# Mutating a minibinder against a Streptococcus suis RusA endonuclease

The starting design was a 79-residue helical minibinder that lay against its target, a RusA family crossover junction endodeoxyribonuclease from Streptococcus suis, mainly through its first and third helices. Nothing here was measured: every structure and every effect on binding was predicted.

Target sequence: MGVSRQFVYDGPYFDGAIKVDMTFYIPAPKSMSEPPKPRSKAKKVQQYDDFINERIYVDKKPDLDNLEKAVYDSISKAEVVWTDDNIIVEHTTRKVYSPRPRIEIEVEEVK

Starting binder: QSPYEIAERNRKKSLDHIKQANDLIDQYEKVTKDRALVAAFRKEAEDLVKAVEADPNSKMVRMKHMELVFDILVELMAQ

Structure prediction before any mutation:
Amino acid sequence: MGVSRQFVYDGPYFDGAIKVDMTFYIPAPKSMSEPPKPRSKAKKVQQYDDFINERIYVDKKPDLDNLEKAVYDSISKAEVVWTDDNIIVEHTTRKVYSPRPRIEIEVEEVK
Amino acid sequence: QSPYEIAERNRKKSLDHIKQANDLIDQYEKVTKDRALVAAFRKEAEDLVKAVEADPNSKMVRMKHMELVFDILVELMAQ
Repeated sequence: MGVSRQFVYDGPYFDGAIKVDMTFYIPAPKSMSEPPKPRSKAKKVQQYDDFINERIYVDKKPDLDNLEKAVYDSISKAEVVWTDDNIIVEHTTRKVYSPRPRIEIEVEEVK
Repeated sequence: QSPYEIAERNRKKSLDHIKQANDLIDQYEKVTKDRALVAAFRKEAEDLVKAVEADPNSKMVRMKHMELVFDILVELMAQ
């Protein structure tokens, strides 16, 4: 099975206002993810460099808000990170192409 | 709040969490050719139902369920 552990949490349990930063790392189409060949043009070389450095936003499905909602719902139902997603007072979310698909989440208290 | 009421609340919440996983597995099944992985996800979800019934208050069980949801989401994103 190619499934790896995506979320390991040993931090605090939040019960006050928090902000969340979340990144969805999405597999790229083959045209983007294939390494350039020796004769590849500079544009392809640059695109590949941007891809491996995770600088290319995903402007296609899946919808970012659906992904975010599924993550928030799961974390809230687990009750091991925060009491409820209603305490999220600030959040930033993005989706980018990546050679290593995963979900990254940062949570911190808001003062 | 009685110990029974706490366990019943936690059981209901955990079963709702398992419903989320099953809904995501259903979505994944519609788009994938990997029948073995679908079966593995369903087996894990079934095992989590048994774990919830055995100990509705277990934080470890809830962590495992969150991990299952995340694993399914990653596979859906790969589609």

Target residues are always labelled as such below, and all others belong to the binder.

Helix 1 supplied mostly polar contacts. R9 and K13 formed salt bridges with target E79, and D16 formed one with target K77. H17 hydrogen-bonded to target S74, including its backbone, and Q20 to the backbone of target A70.

Helix 3 covered a largely hydrophobic surface. Near its beginning, K59 and M63 rested on target V80, R62 hydrogen-bonded to the backbone of target A78, and E67 lay against target R5. M66, V69, F70 and L73 ran along the target helix bearing A70, S74 and I75. Farther on, V74 met target P101, R102 and I103, M77 met target F24, I26 and L67, and A78 touched target P27. From helix 2, F41 reached target V3.

## Step 1: M63F

When M63F was introduced, predicted binding weakened. The methionine on helix 3 had rested on target V80, and the phenylalanine did too, while V74 lost its contact with target P101. A rigid ring may have fitted less easily than a flexible chain and shifted the helix. The starting design remained the current lead.

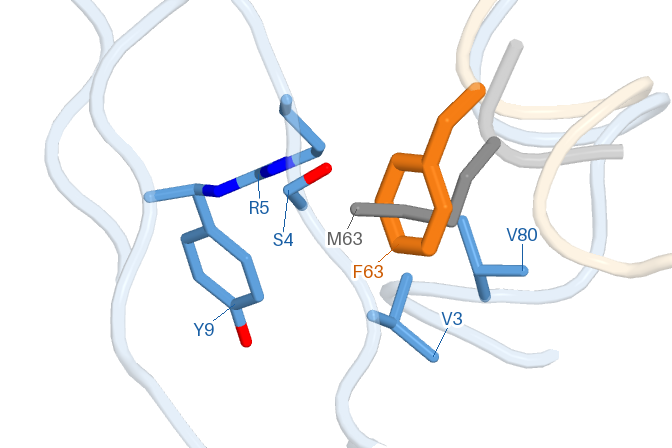
M63F, with the old side chain in gray, the new one in orange, and target V3, S4, R5, Y9 and V80 in blue. These views use one predicted model apiece and draw its polar contacts as dashes; the text follows the consensus of the predictions, so the two can differ.

## Step 2: V69L

V69L rendered the binder less potent in the prediction. Both side chains lay against target S74 from the middle of helix 3, so the contacts did not explain the loss. Possibly the longer leucine crowded a spot where the helices ran close together. Valine was kept.

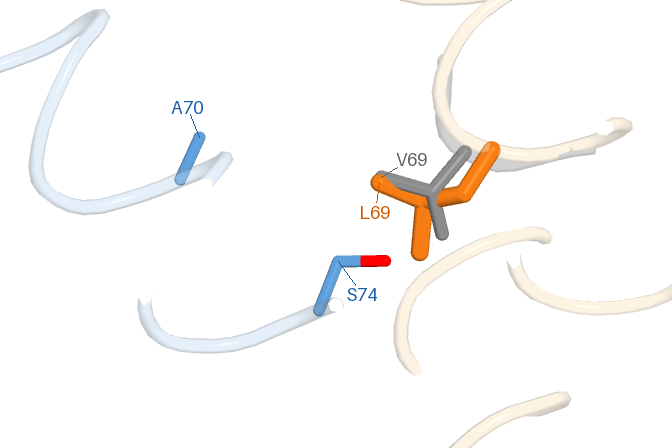
V69L beside target A70 and S74.

## Step 3: E67Q

With E67Q in place, predicted binding rose. The glutamine kept this helix 3 position against target R5, and added both packing on target F7 and a hydrogen bond to its backbone. An amide can donate a hydrogen bond where a charged carboxylate cannot, which may have suited the exposed backbone of this loop. The mutant became the current lead.

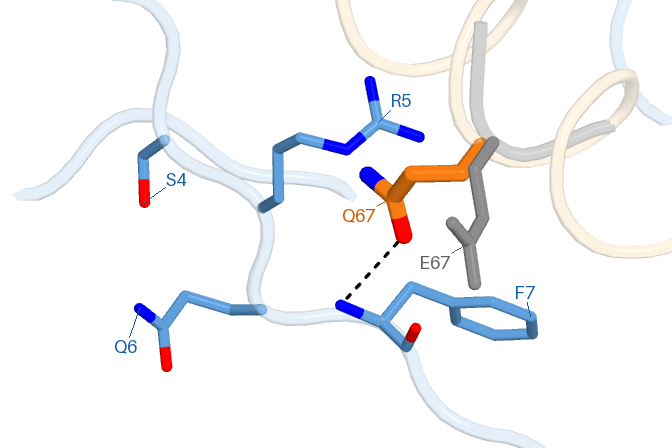
E67Q with target S4, R5, Q6 and F7.

## Step 4: H65L

H65L was assessed on top of E67Q, and the predicted verdict was a gain. The histidine on helix 3 had made no lasting contact with the target, and the leucine only grazed target S74. Elsewhere, K13 gained packing against target K77, and F70 lost a contact with target F7. So little direct contact suggested an indirect benefit, perhaps from leucine's preference for helices or from better packing within the binder. E67Q+H65L became the current lead.

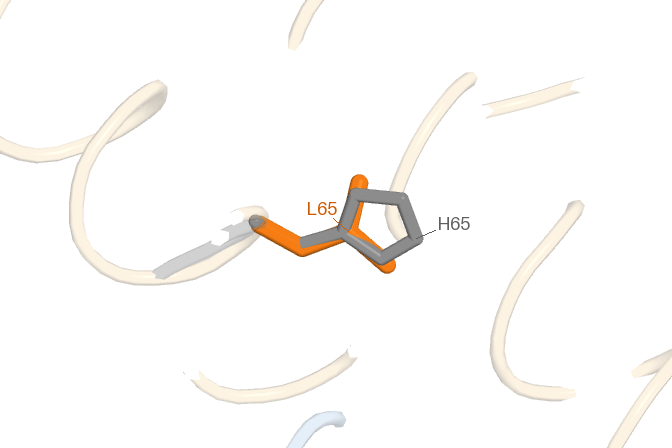
H65L, with no target residue near enough to be drawn.

## Step 5: E75K

With E75K, the binder was predicted to grip the target about as well as before. The glutamate, late in helix 3, had touched target M1, whereas the lysine found no steady partner. M63 picked up a contact with target F7. The touch on the target's N-terminus seemed to be worth little, and the current lead stood.

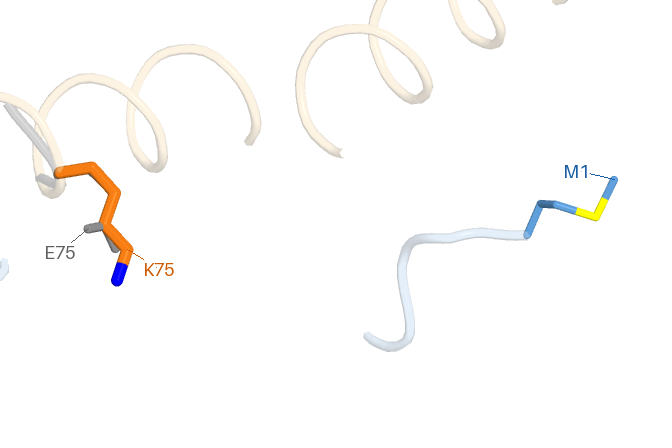
E75K and target M1.

## Step 6: E75R

The computed result for E75R was essentially unaltered binding. Arginine, like lysine, gave up target M1 without engaging anything else. Two charge reversals with the same result suggested that the interface did not depend on an acid here. The mutation was not carried forward.

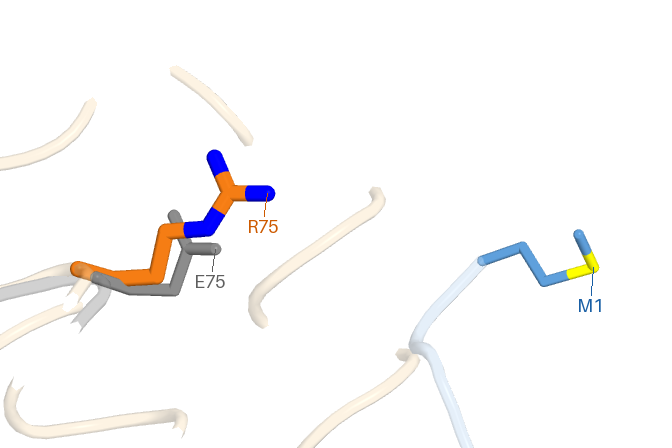
E75R shown with target M1.

## Step 7: F70L

When F70L was introduced, predicted binding stayed about the same. From the middle of helix 3, the phenylalanine had reached target V71, I75 and I105, of which the smaller leucine kept only V71. M66 gained a contact with target V81, which may have compensated, or the ring may have mattered less than its contacts implied. The current lead kept F70.

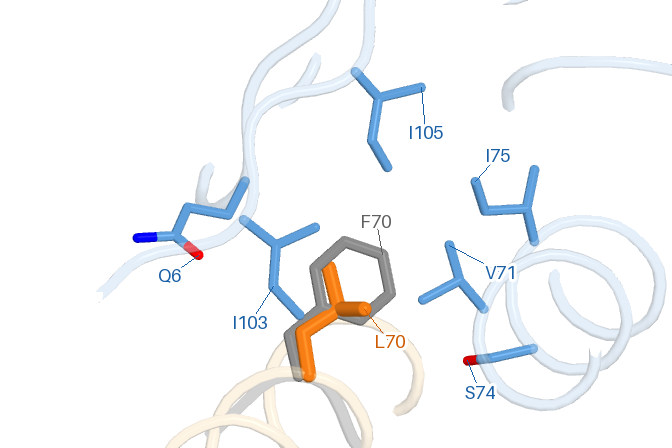
F70L among target Q6, V71, S74, I75, I103 and I105.

## Step 8: E44N

E44N left the modelled binder neither more nor less potent. This helix 2 position had no stable contact with the target as either an acid or a shorter, neutral amide, so there was probably no interaction to lose. The current lead was unchanged.

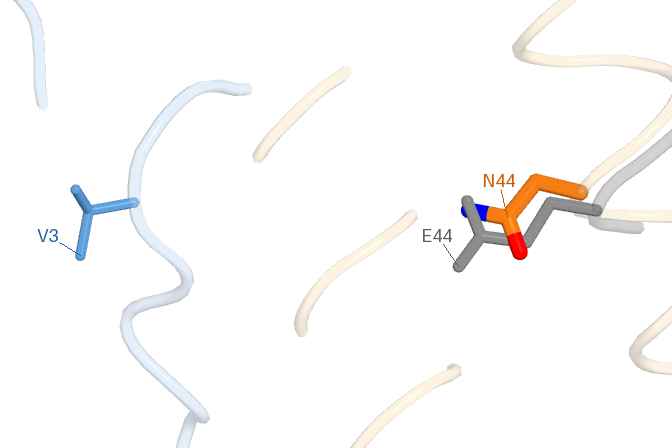
E44N with target V3.

## Step 9: D71K

With D71K in place, predicted binding stayed level. Although it directly followed F70 on helix 3, neither the aspartate nor the lysine held on to the target. Consecutive helical residues point about 100 degrees apart, so one can face an interface while the next misses it. The mutation was set aside.

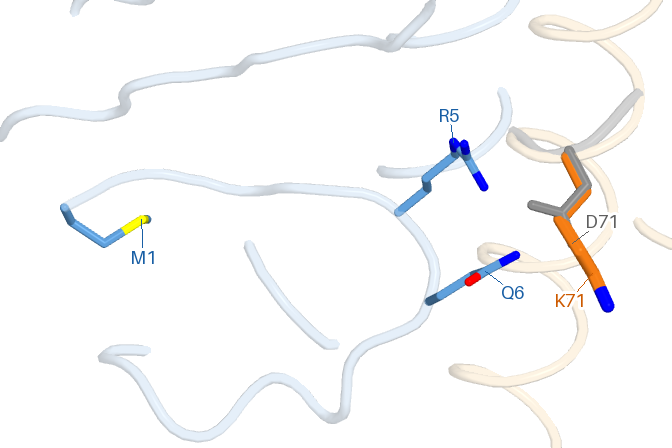
D71K with target M1, R5 and Q6.

## Step 10: R62L

R62L was assessed, and the predicted verdict was a large loss. Early in helix 3, the arginine had packed against target A78 and hydrogen-bonded to its backbone. Leucine preserved the packing, but its side chain could not make the bond. H17 also lost its hydrogen bond to the backbone of target S74, Q20 its contact with target K77, and K59 its contact with target V80. New packing of M66 on target S74 and Q67 on target R5 did not make up the difference.

Target A78 sat at the end of a helix, where backbone carbonyls are often free to accept hydrogen bonds. Arginine plausibly capped that end and helped seat both binder helices. R62 was retained.

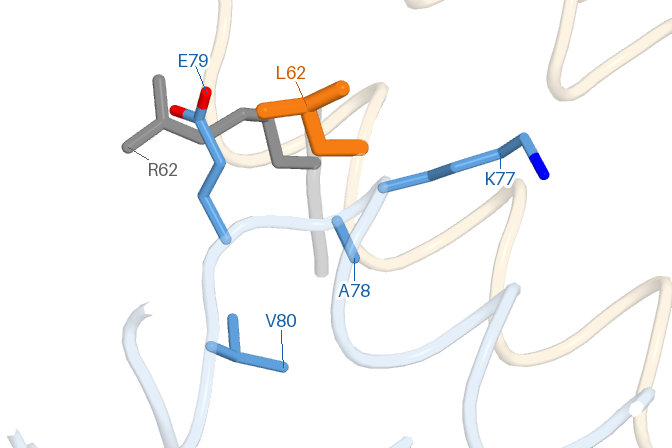
R62L beside target K77, A78, E79 and V80.

## Step 11: V61I

With V61I, the binder's computed grip was about the same. Neither residue at this helix 3 position made lasting contact with the target, so the extra carbon apparently had nothing there to cover. The current lead stood.

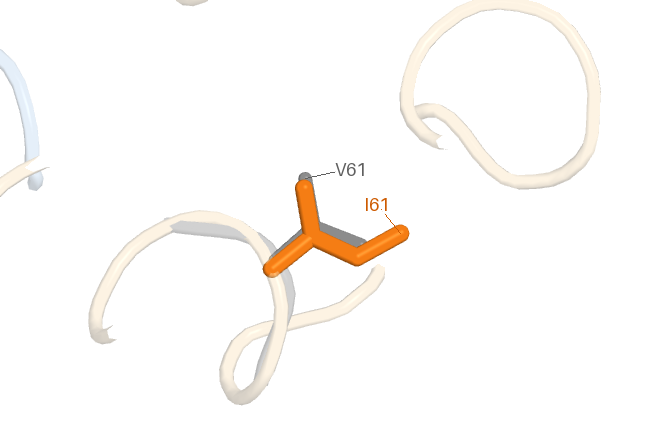
V61I, with no target residue close enough to appear.

## Step 12: N10D

Computation gave N10D roughly unaltered binding. The asparagine on helix 1 had only brushed target E79, and the aspartate placed a negative charge near that acid. Like charges repel, but water and the nearby R9 and K13 may have softened the effect. N10 was kept.

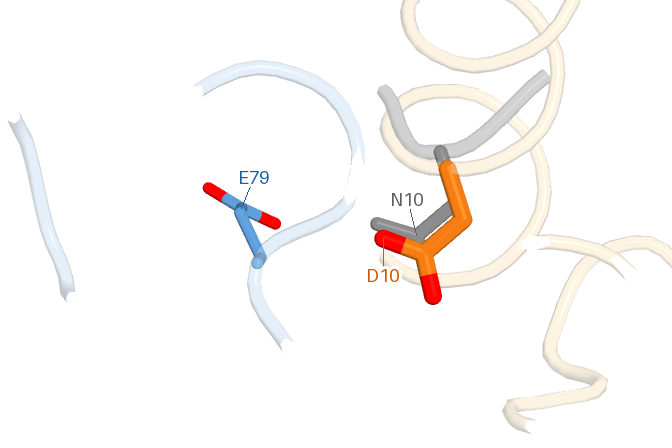
N10D and target E79.

## Step 13: F70H

When F70H was introduced, modelled binding hardly changed. The histidine exchanged the phenylalanine's contacts with target V71, I75 and I105 for one with target I103, which M77 now touched as well. Together with F70L, this suggested that the position tolerated smaller side chains, even a fairly polar one, despite its hydrophobic surroundings. The current lead again kept F70.

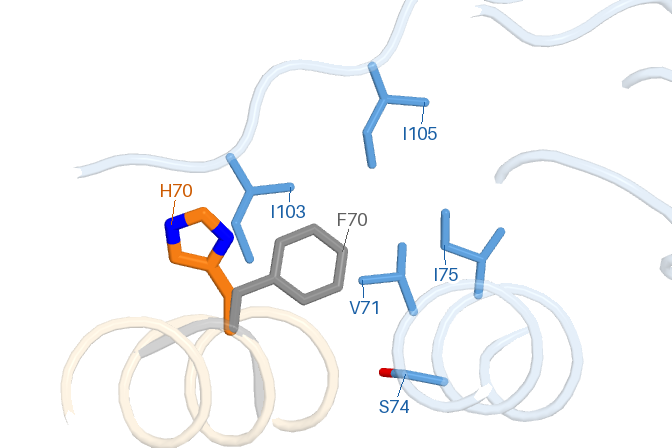
F70H among target V71, S74, I75, I103 and I105.

## Step 14: Q20L

Q20L made the binder no more and no less potent in the prediction. The leucine on helix 1 gave up the hydrogen bond to the backbone of target A70, still lay against target S74 and K77, and added target D73. Broader packing may have balanced the lost bond. The mutation was not adopted.

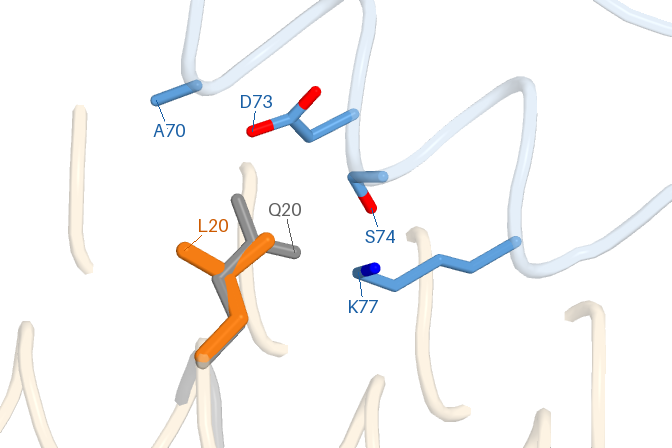
Q20L with target A70, D73, S74 and K77.

## Step 15: V69S

With V69S in place, predicted binding fell. Valine had packed against target S74, but serine scarcely reached it, and H17 lost its hydrogen bond to the backbone of that same residue. L73 gained a contact with target L67. Since the larger leucine had also fared worse, the site appeared to prefer a compact nonpolar side chain, and V69 stayed.

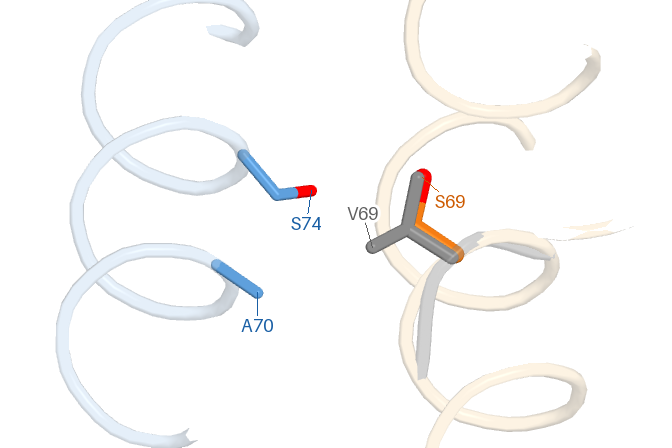
V69S beside target A70 and S74.

## Step 16: D71N

D71N was assessed, and the predicted verdict was neutral. Where the aspartate had no steady partner, the uncharged asparagine made a glancing contact with target R5, probably too faint to matter. The current lead was unchanged.

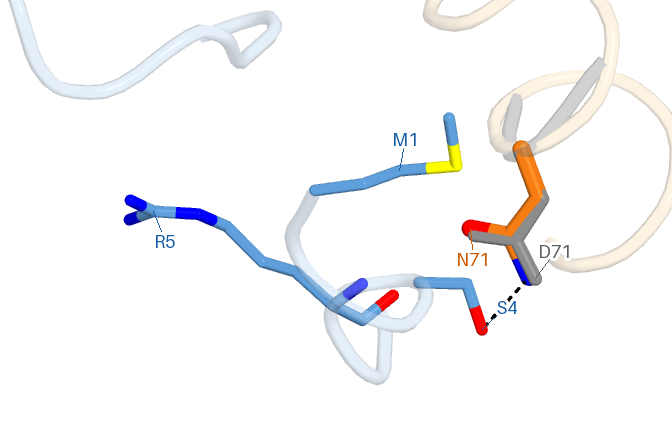
D71N with target M1, S4 and R5.

## Step 17: D71I

With D71I, the binder was expected to hold the target about as firmly as before. The isoleucine packed against target M1, and M66 gained target V81, while Q20 lost contact with target K77 and binder A78 with target P27. These changes may have cancelled, although the results with lysine and asparagine also fitted a position of little influence. D71 was kept.

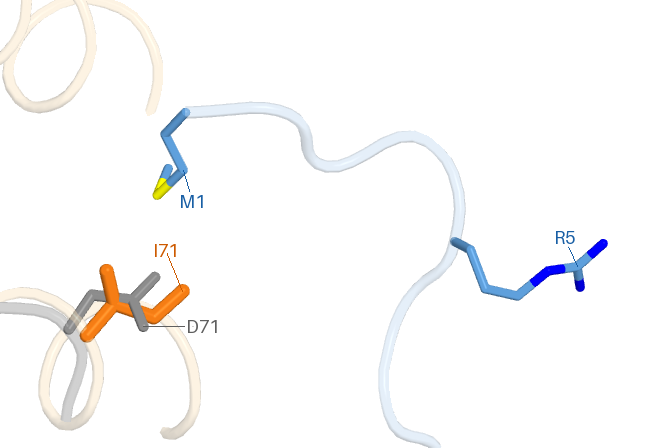
D71I with target M1 and R5.

## Step 18: E44F

The computed result for E44F was binding much like that of the current lead. Even a large aromatic side chain found no stable hold on the target from this part of helix 2. V74 lost its contact with target R102 at no evident cost, and the mutation was left out.

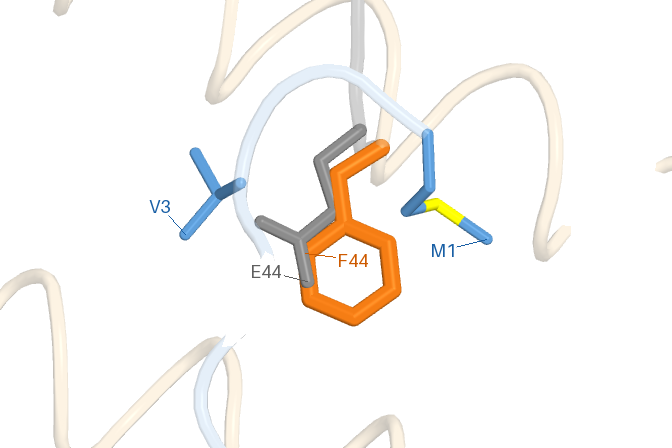
E44F with target M1 and V3.

## The final design

The best design overall was E67Q+H65L. Its predicted binding was far better than that of the starting design, and its interface was modelled with confidence.

Final binder: QSPYEIAERNRKKSLDHIKQANDLIDQYEKVTKDRALVAAFRKEAEDLVKAVEADPNSKMVRMKLMQLVFDILVELMAQ

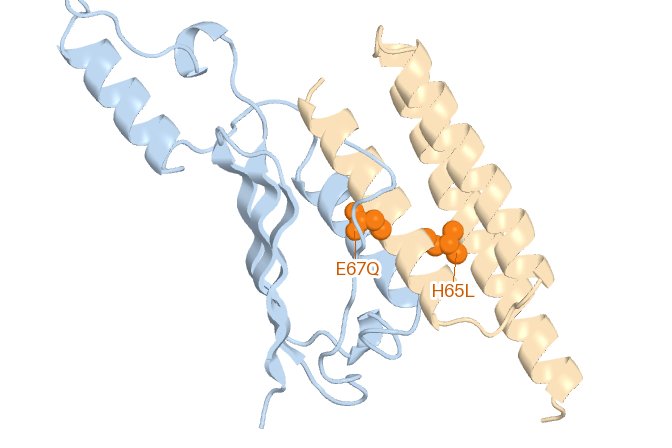
The whole final complex, with the target in pale blue, the binder in pale orange, and the side chains changed by E67Q+H65L as orange spheres.

## What this target wants from a binder

The predictions favored a nonpolar face on helix 3, bordered by polar contacts. The strongest evidence concerned R62, where a long hydrogen-bond donor reached the backbone of target A78, and V69, where a compact nonpolar side chain fitted against target S74. At position 63, beside target V80, flexible methionine was preferred to phenylalanine.

Glutamine was favored over glutamate at position 67. Its packing on target F7 persisted in the final model, but its backbone hydrogen bond did not, so that bond remained an uncertain explanation. Leucine was favored over histidine at position 65, probably for indirect reasons.

M66, L73, V74 and M77 covered hydrophobic target surface, R9, K13 and D16 paired with the charges of target E79 and K77, and H17 hydrogen-bonded to target S74. None of these was mutated, so the case for keeping them rested on modelled contacts alone. Such contacts could overstate a residue's importance, as the tolerance of F70 and Q20 showed. The mutations tried at positions 10, 44, 61, 71 and 75 also made little difference.

What the predictions argued against was an aromatic ring like phenylalanine at position 63, a longer or a smaller polar side chain at position 69, and above all the exchange of R62 for a nonpolar residue unable to hydrogen-bond to the target's backbone.